A binder at this site has to cover a chemically mixed surface. The target, a cupin type-2 domain-containing protein from Dikarya, presents loops and short stretches of strand where acidic and basic side chains lie among nonpolar ones. Burying nonpolar surface is favorable, but stripping water from a charge carries a cost.

Target sequence: MAAPVSLPDVIASITSHWSPHLVATINNHHVKVAKIDGAFIWHAHENSDEVFYLISGKLTMEMEGGAVEVEARAEIRNVLMKPGDMFTVPKGVRHRPVAEDAVIMMIEREDTVNTGDQVDSERTRVVKDAR

Starting minibinder, 73 residues: MDKWRPSLSKSPVELLAIAREAKESGELEELAEEMFDLAVEKGHSGARYLARLSAALMPKTDPIAREIRRRLQ

Co-folded model of the target and the binder:
């Protein structure tokens, strides 16, 4: 019934950064790819984890950190990714992807919005069905 | 008008600065209460983080600070 999706072909067709392209579904989860460059916004997905897989380029996942309750201290913890790395952002954890000409795959719940808890963001994007 | 909502996409360091400014201007309790309500009602992670930062800057006996620690850890 369905044919395989060629990720190289989908990636080649992407003309905009930060534009999620749906390439597969499994149960109530989506597999998406995107080209990304520069810094996104700080956000979280309150009720679901999100997996990032770095296909190419450079990606730093800036994560919230710090000794909030003890010292009222806030920090940014950097997770550096290389191509081929996979990283799970836990639900409820604020993060910001910072990329240099990267191509990523994301695995996430079907109801995931790219800007998460940041309602009314100008950075919210409608997912393009590339299946 | 929700004067803090536009800031909720800011970095952790910037959110701490907002809480410290609110403390200096006498608005820390108001900030904490508004962020607590938003975090509980909408599950907003930026509001949760800012509420926790605000509570950390308050006396630990303050009723809203205690509620934040209880509900938003």
């Amino acid at each position: 019934m369905a044919a395989p999706v060629s990720l190289p072909d989908v990636i080649a067709s992407i003309t905009s950064h930060w534009s999620p392209h749906l390439v597969a579904t499994i149960n109530n989860h989506h597999v998406k790819v995107a080209k990304i460059d520069g810094a996104f916004i700080w956000h979280a997905h309150e009720n679901s984890d999100e997996v990032f897989y770095l296909i190419s380029g450079k990606l730093t996942m800036e994560m919230e950190g710090g000794a909030v309750e003890v010292e009222a201290r806030a920090e940014i913890r950097n997770v550096l990714m290389k191509p081929g790395d996979m990283f799970t952002v836990p639900k409820g954890v604020r993060h910001r992807p910072v990329a240099e000409d990267a191509v990523i795959m994301m695995i996430e719940r079907e109801d995931t919005v790219n800007t998460g808890d940041q309602v009314d963001s100008e950075r919210t994007r409608v997912v393009k069905d590339a299946r | 008008m929700d004067k803090w909502r536009p800031s909720l996409s800011k970095s952790p360091v910037e959110l701490l600065a907002i809480a410290r400014e609110a403390k200096e201007s006498g608005e820390l309790e108001e900030l904490a209460e508004e962020m607590f309500d938003l975090a509980v009602e909408k599950g907003h992670s930026g509001a949760r983080y800012l509420a926790r930062l605000s509570a950390a800057l308050m006396p630990k006996t303050d009723p809203i600070a205690r509620e934040i620690r209880r509900r938003l850890q």

All structures and binding effects described here are computed, and none has been measured.

At the start, the binder's opening loop hydrogen-bonds to target R94 and Q118. Helix 1 rests on target W42, E64, A72, A74 and I76, while helix 3 reaches from target D117 and E46 across to V68 and A72. Each round edits the current lead, initially this design, and is compared with it.

Problem: Round 1 makes L15F in the binder's helix 1. What happens to binding?

Solution: The edit is predicted to weaken binding and is dropped. L15 only grazes target R94, yet with phenylalanine the complex cannot be modelled reliably. The ring may disturb the binder's own packing.

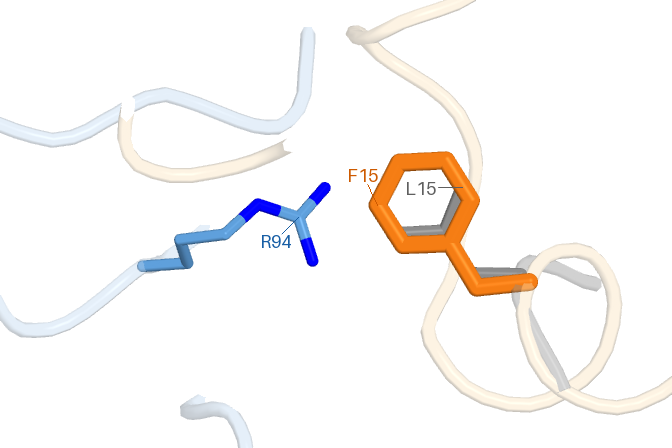
L15F beside target R94, with the old side chain gray, the new one orange and target residues blue. Each close-up shows one of several predicted models, with close polar atoms joined by dashes; the description keeps to bonds found in a majority of the models.

Problem: What does L8F, in the opening loop, do in round 2?

Solution: Affinity is expected to stay about the same, so the current lead stands. F8 keeps the backbone hydrogen bond to target R94 and adds one to Q118. Elsewhere, binder S45 gains a bond to target E46, but binder H44 and S45 each lose one to target D117, and binder Y49 leaves target A74. These shifts may cancel.

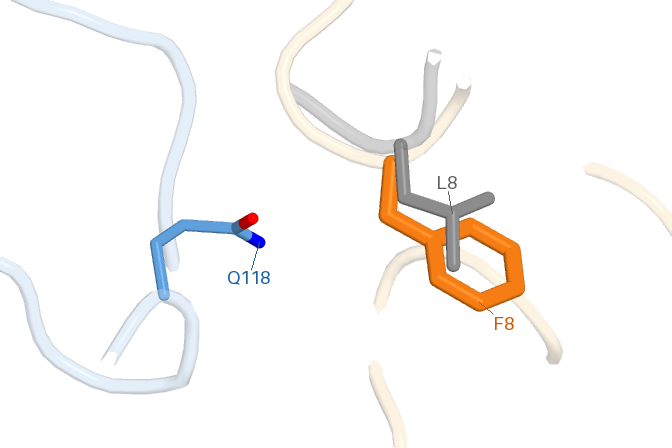
L8F with target Q118.

Problem: Round 3 removes a hydroxyl from helix 3 with Y49F. How does the design fare?

Solution: Binding is predicted to strengthen greatly, and this becomes the current lead. Y49 lies against target E64, V68 and A74 and hydrogen-bonds to the G65 backbone. F49 keeps only E64 and A74, while binder L53 gains contact with target A72. Possibly the hydroxyl's bond does not repay the cost of removing its water.

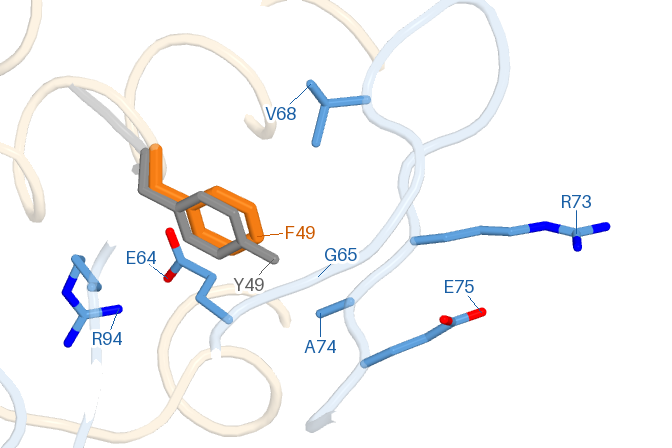
Y49F among target E64, G65, V68, R73, A74, E75 and R94.

Problem: How does G43Y, in the loop before helix 3, affect round 4?

Solution: It is expected to reduce affinity sharply and is discarded. G43 lightly brushes target E46, and the variant has no dependable binding mode. The turn may need glycine's backbone freedom, or lack room for a ring.

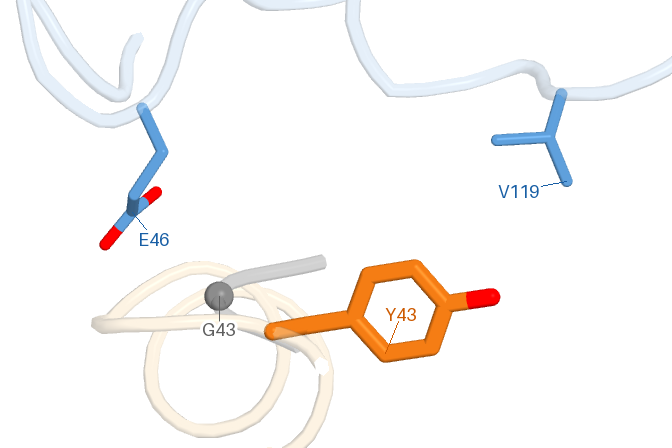
G43Y laid onto the earlier design's pose, with target E46 and V119.

Problem: Round 5 tries R52V in helix 3. What follows?

Solution: A large loss of affinity is expected, so arginine stays. R52 rests on target V68, whereas V52 meets A67 instead. Valine lacks arginine's reach and its positive charge, which probably suits this glutamate-rich stretch of the target.

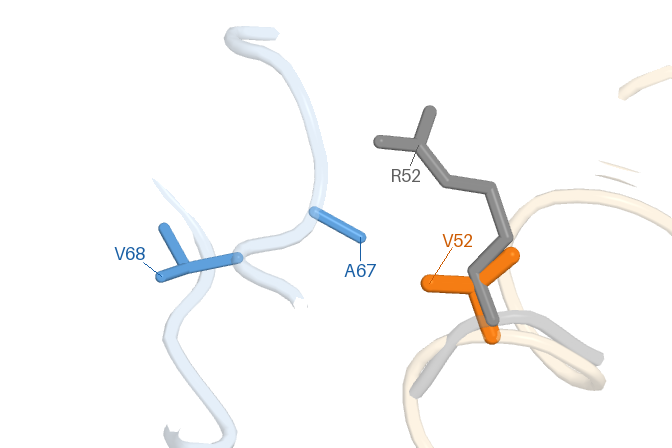
R52V with target A67 and V68.

Problem: Round 6 exchanges isomers with L15I. What is the effect?

Solution: Binding is predicted to weaken, and leucine is kept. Both residues just skim target R94, but binder H44 loses its packing against target D117. Since phenylalanine also does worse here, leucine's particular shape may help organize the binder.

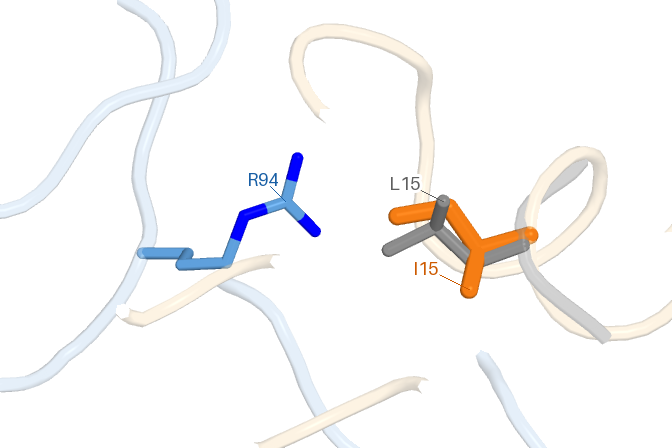
L15I with target R94.

Problem: What comes of G46W, in helix 3, in round 7?

Solution: The edit is expected to reduce affinity substantially and is set aside. G46 lies at the fringe of target R94 and D117. W46 presses against R94, but binder S9 loses its packing on target Q118, and binder H44 loses both packing and a hydrogen bond with target D117. The indole seems to wedge the partners apart.

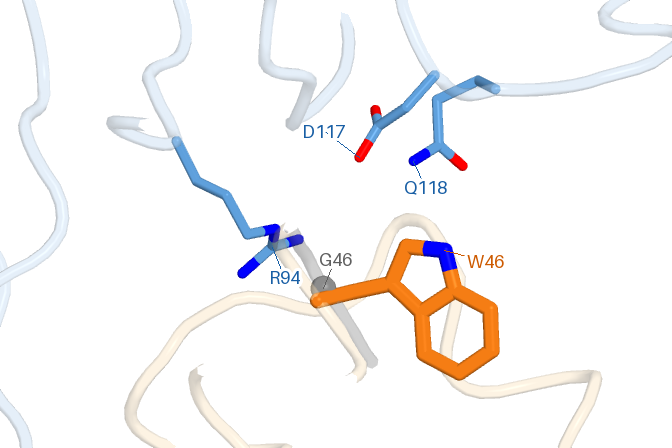
G46W with target R94, D117 and Q118.

Problem: Round 8 places P12I at the start of helix 1. How does binding respond?

Solution: It is predicted to weaken severely, so proline remains. P12 nestles against target W42, E64 and I76, while isoleucine yields no trustworthy placement. Proline's compact ring probably both fits this patch and fixes the start of the helix.

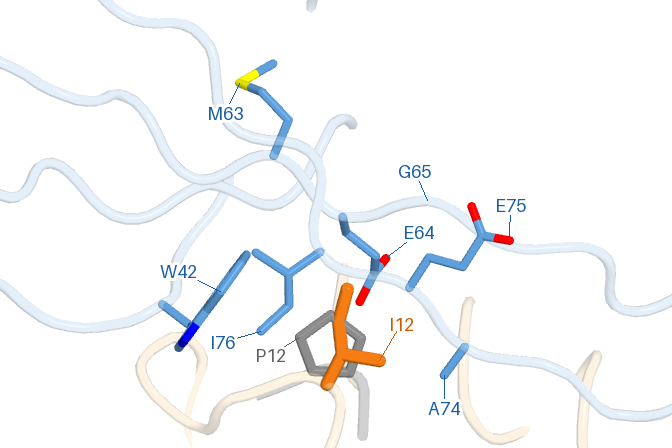
P12I laid onto the earlier design's pose, with target W42, M63, E64, G65, A74, E75 and I76.

Problem: Round 9 shortens a helix 1 side chain with L16V. What results?

Solution: Lower affinity is expected, and the current lead holds. L16 spans target A72, R73 and A74, but V16 reaches only the last two. Binder R20 gains a hydrogen bond to the target A72 backbone, apparently too little to replace the lost packing.

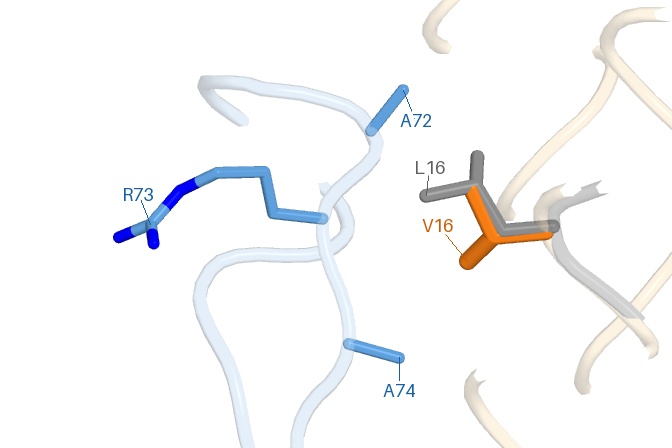
L16V with target A72, R73 and A74.

Problem: How does R20Y, further along helix 1, fare in round 10?

Solution: It is predicted to weaken binding and is not kept. R20 grazes target A72, Y20 makes no lasting contact, and binder L16 slips off target R73. Losing a positive charge near an acidic surface may contribute.

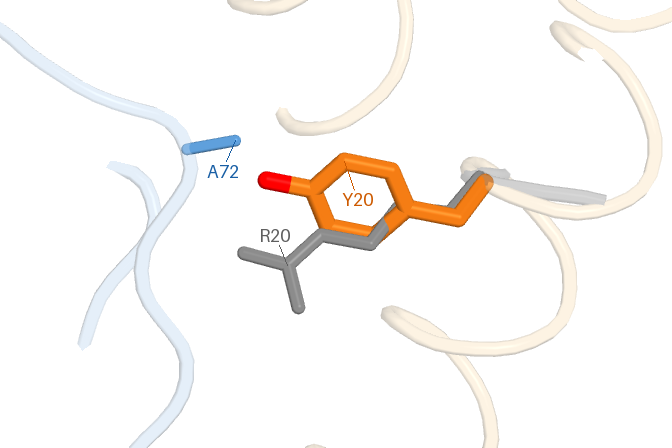
R20Y with target A72.

Problem: Round 11 tests G46H in helix 3. What does histidine do there?

Solution: Affinity is expected to fall steeply, so glycine stays. The light contact with target R94 and D117 gives way to an uncertain binding mode. Together with tryptophan, this suggests there is too little space for a ring.

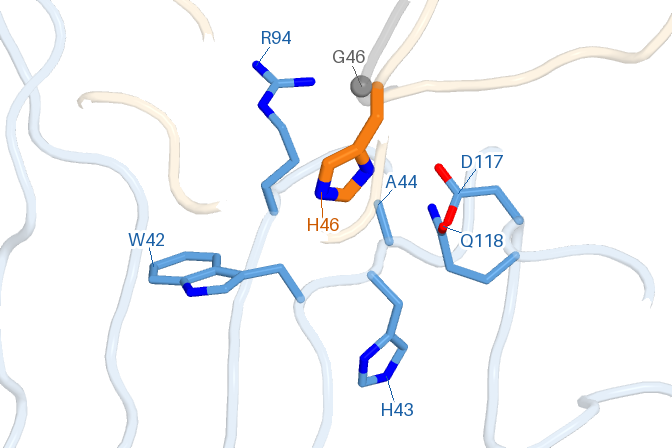
G46H with target W42, H43, A44, R94, D117 and Q118.

Problem: Round 12 introduces S45F at the start of helix 3. What is the outcome?

Solution: The edit is expected to enhance affinity and joins the current lead. S45 touches target R94 and makes a backbone hydrogen bond to D117. F45 keeps both and also packs against target A44, E46, G92 and D117. Binder S9 gains a backbone bond with target W42, and binder V13 meets target I76. The broader packing apparently outweighs losing binder H44's bond to target D117 and binder R48's salt bridge to target E46.

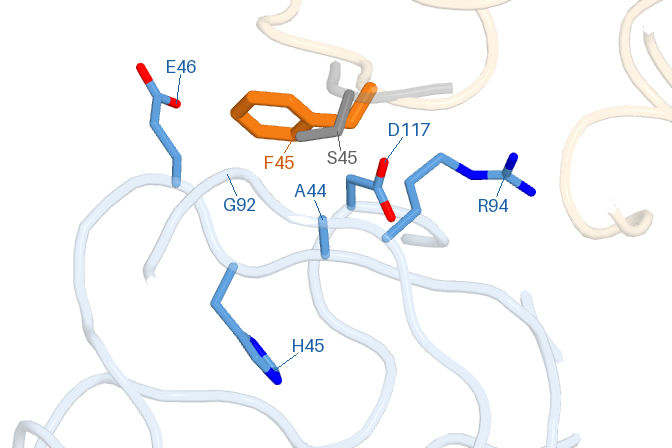
S45F among target A44, H45, E46, G92, R94 and D117.

Problem: What does M1G, at the binder's N-terminus, do in round 13?

Solution: Much weaker binding is predicted, and methionine is retained. Neither residue holds on to the target. Binder S9 and P12 gain contacts, while binder V13 leaves target I76 and binder H44 loses a bond to target Q118. These shifts do not explain so large an effect.

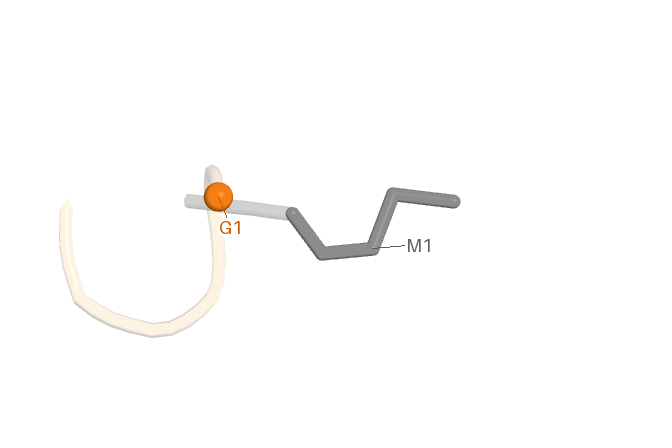
M1G, with no target residue close enough to draw.

Problem: Round 14 makes V40T in helix 2. How is affinity affected?

Solution: The edit is expected to reduce it greatly and is dropped. V40 has no persistent target contact, yet threonine leaves the complex poorly defined. A hydroxyl in place of a methyl may unsettle the binder's fold.

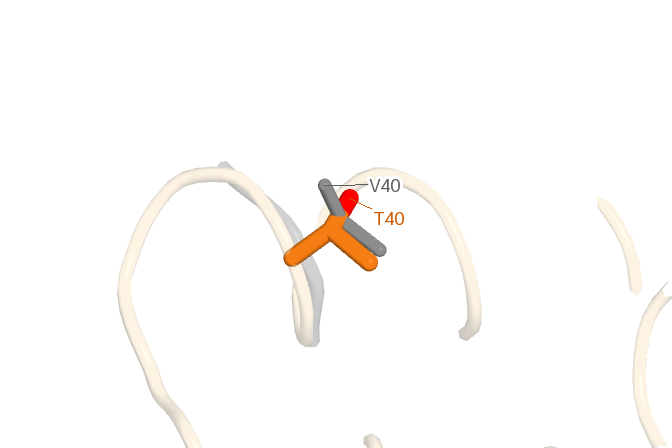
V40T, with no target residue close enough to draw.

Problem: What follows from H44N, just before helix 3, in round 15?

Solution: It is predicted to strengthen binding and enters the current lead. H44 packs against target D117 and hydrogen-bonds to Q118, whereas N44 only brushes them. Binder S9 gains packing on target I41, and binder L8 loses its bond to target R94. The contacts do not account for the gain, though asparagine often suits turns.

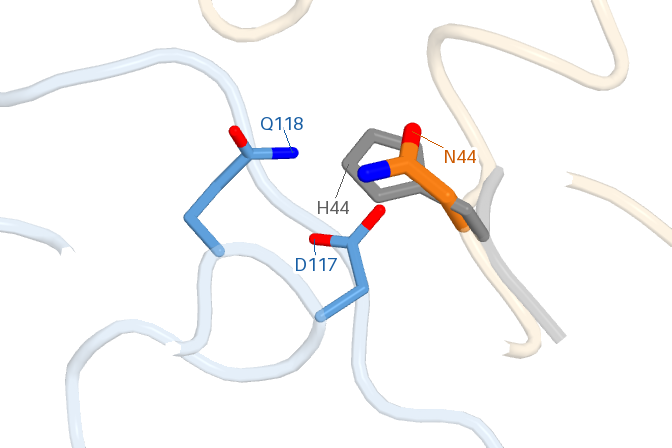
H44N with target D117 and Q118.

Problem: Round 16 puts L53H into helix 3. How does it compare?

Solution: Binding is predicted to weaken markedly, so leucine stays. H53 keeps leucine's contacts with target V68 and A72 and adds a hydrogen bond to the R73 backbone. Burying a polar ring against nonpolar residues probably costs more than that bond returns.

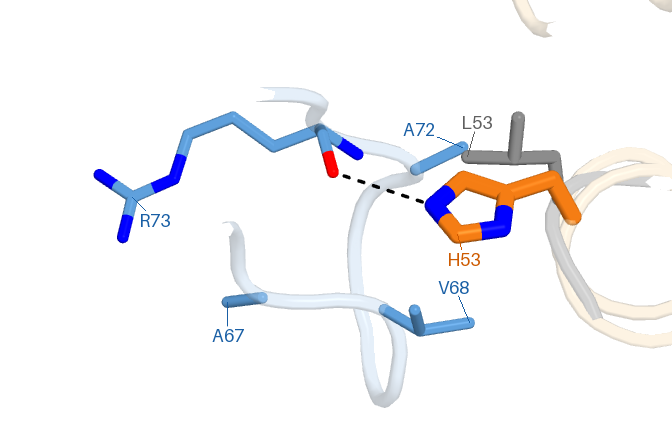
L53H with target A67, V68, A72 and R73.

Problem: What happens in round 17 with F45I in helix 3?

Solution: Reduced affinity is expected, and phenylalanine is kept. I45 preserves the other contacts but no longer reaches target G92. Binder S9 gains a hydrogen bond to target Q118, and binder N44 and G46 bond to target D117. The flat ring's fit seems to matter more.

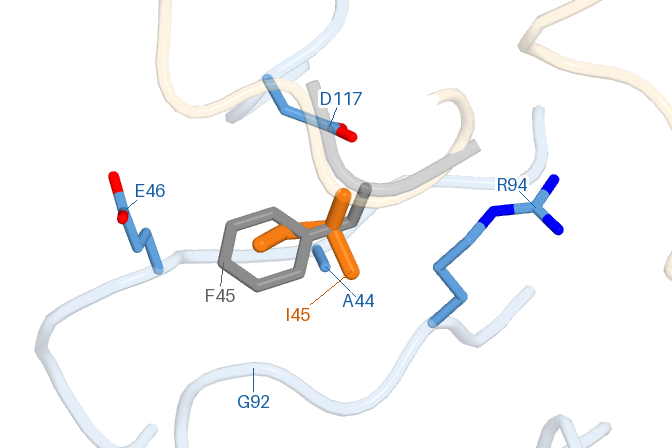
F45I with target A44, E46, G92, R94 and D117.

Problem: Round 18 applies P12I to the current lead, which has changed since round 8. What results?

Solution: Again the edit is predicted to weaken binding severely and is discarded. Proline's packing on target W42, E64 and I76 gives way to no reliable pose, so the intervening edits do not appear to relax the need for it.

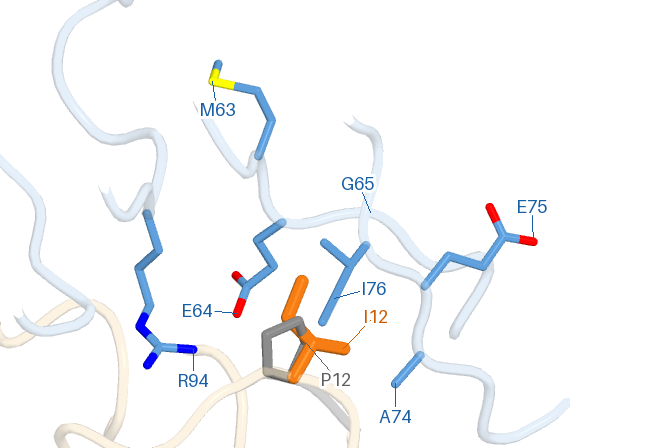
P12I laid onto the earlier design's pose, with target M63, E64, G65, A74, E75, I76 and R94.

The best design overall carries H44N+S45F+Y49F. Its interface is confidently modelled, and it is predicted to bind far more strongly than the start.

Final sequence: MDKWRPSLSKSPVELLAIAREAKESGELEELAEEMFDLAVEKGNFGARFLARLSAALMPKTDPIAREIRRRLQ

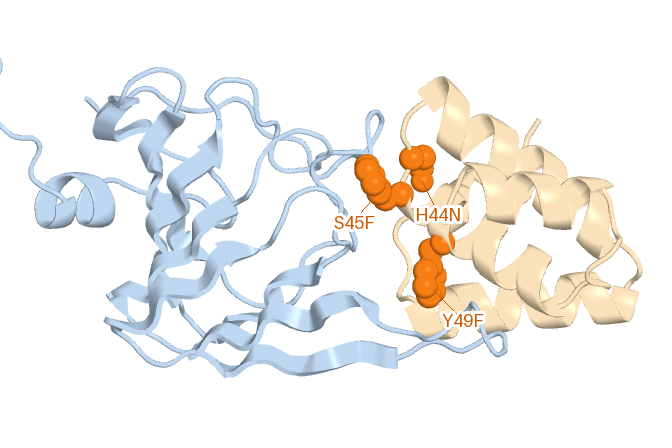
The final complex, with the target pale blue, the binder pale orange and side chains that differ from the start as orange spheres.

The predictions favor close, largely nonpolar packing. On the binder, they call for phenylalanine at 45, against target A44, E46, G92, R94 and D117, and at 49, against target E64 and A74. They favor proline at binder position 12 for target W42, E64 and I76, leucines at 16 and 53 around target A72, and a long arginine at 52 over target V68. The opening loop adds backbone hydrogen bonds to target W42, R94 and Q118.

Around this core, the predictions prefer binder N44 and leave M1, L15, R20 and V40 as they are, despite little direct contact. They disfavor rings in place of binder G43 or G46, valine at 16 or 52, and polar groups at 49 or 53, even when those groups make a hydrogen bond.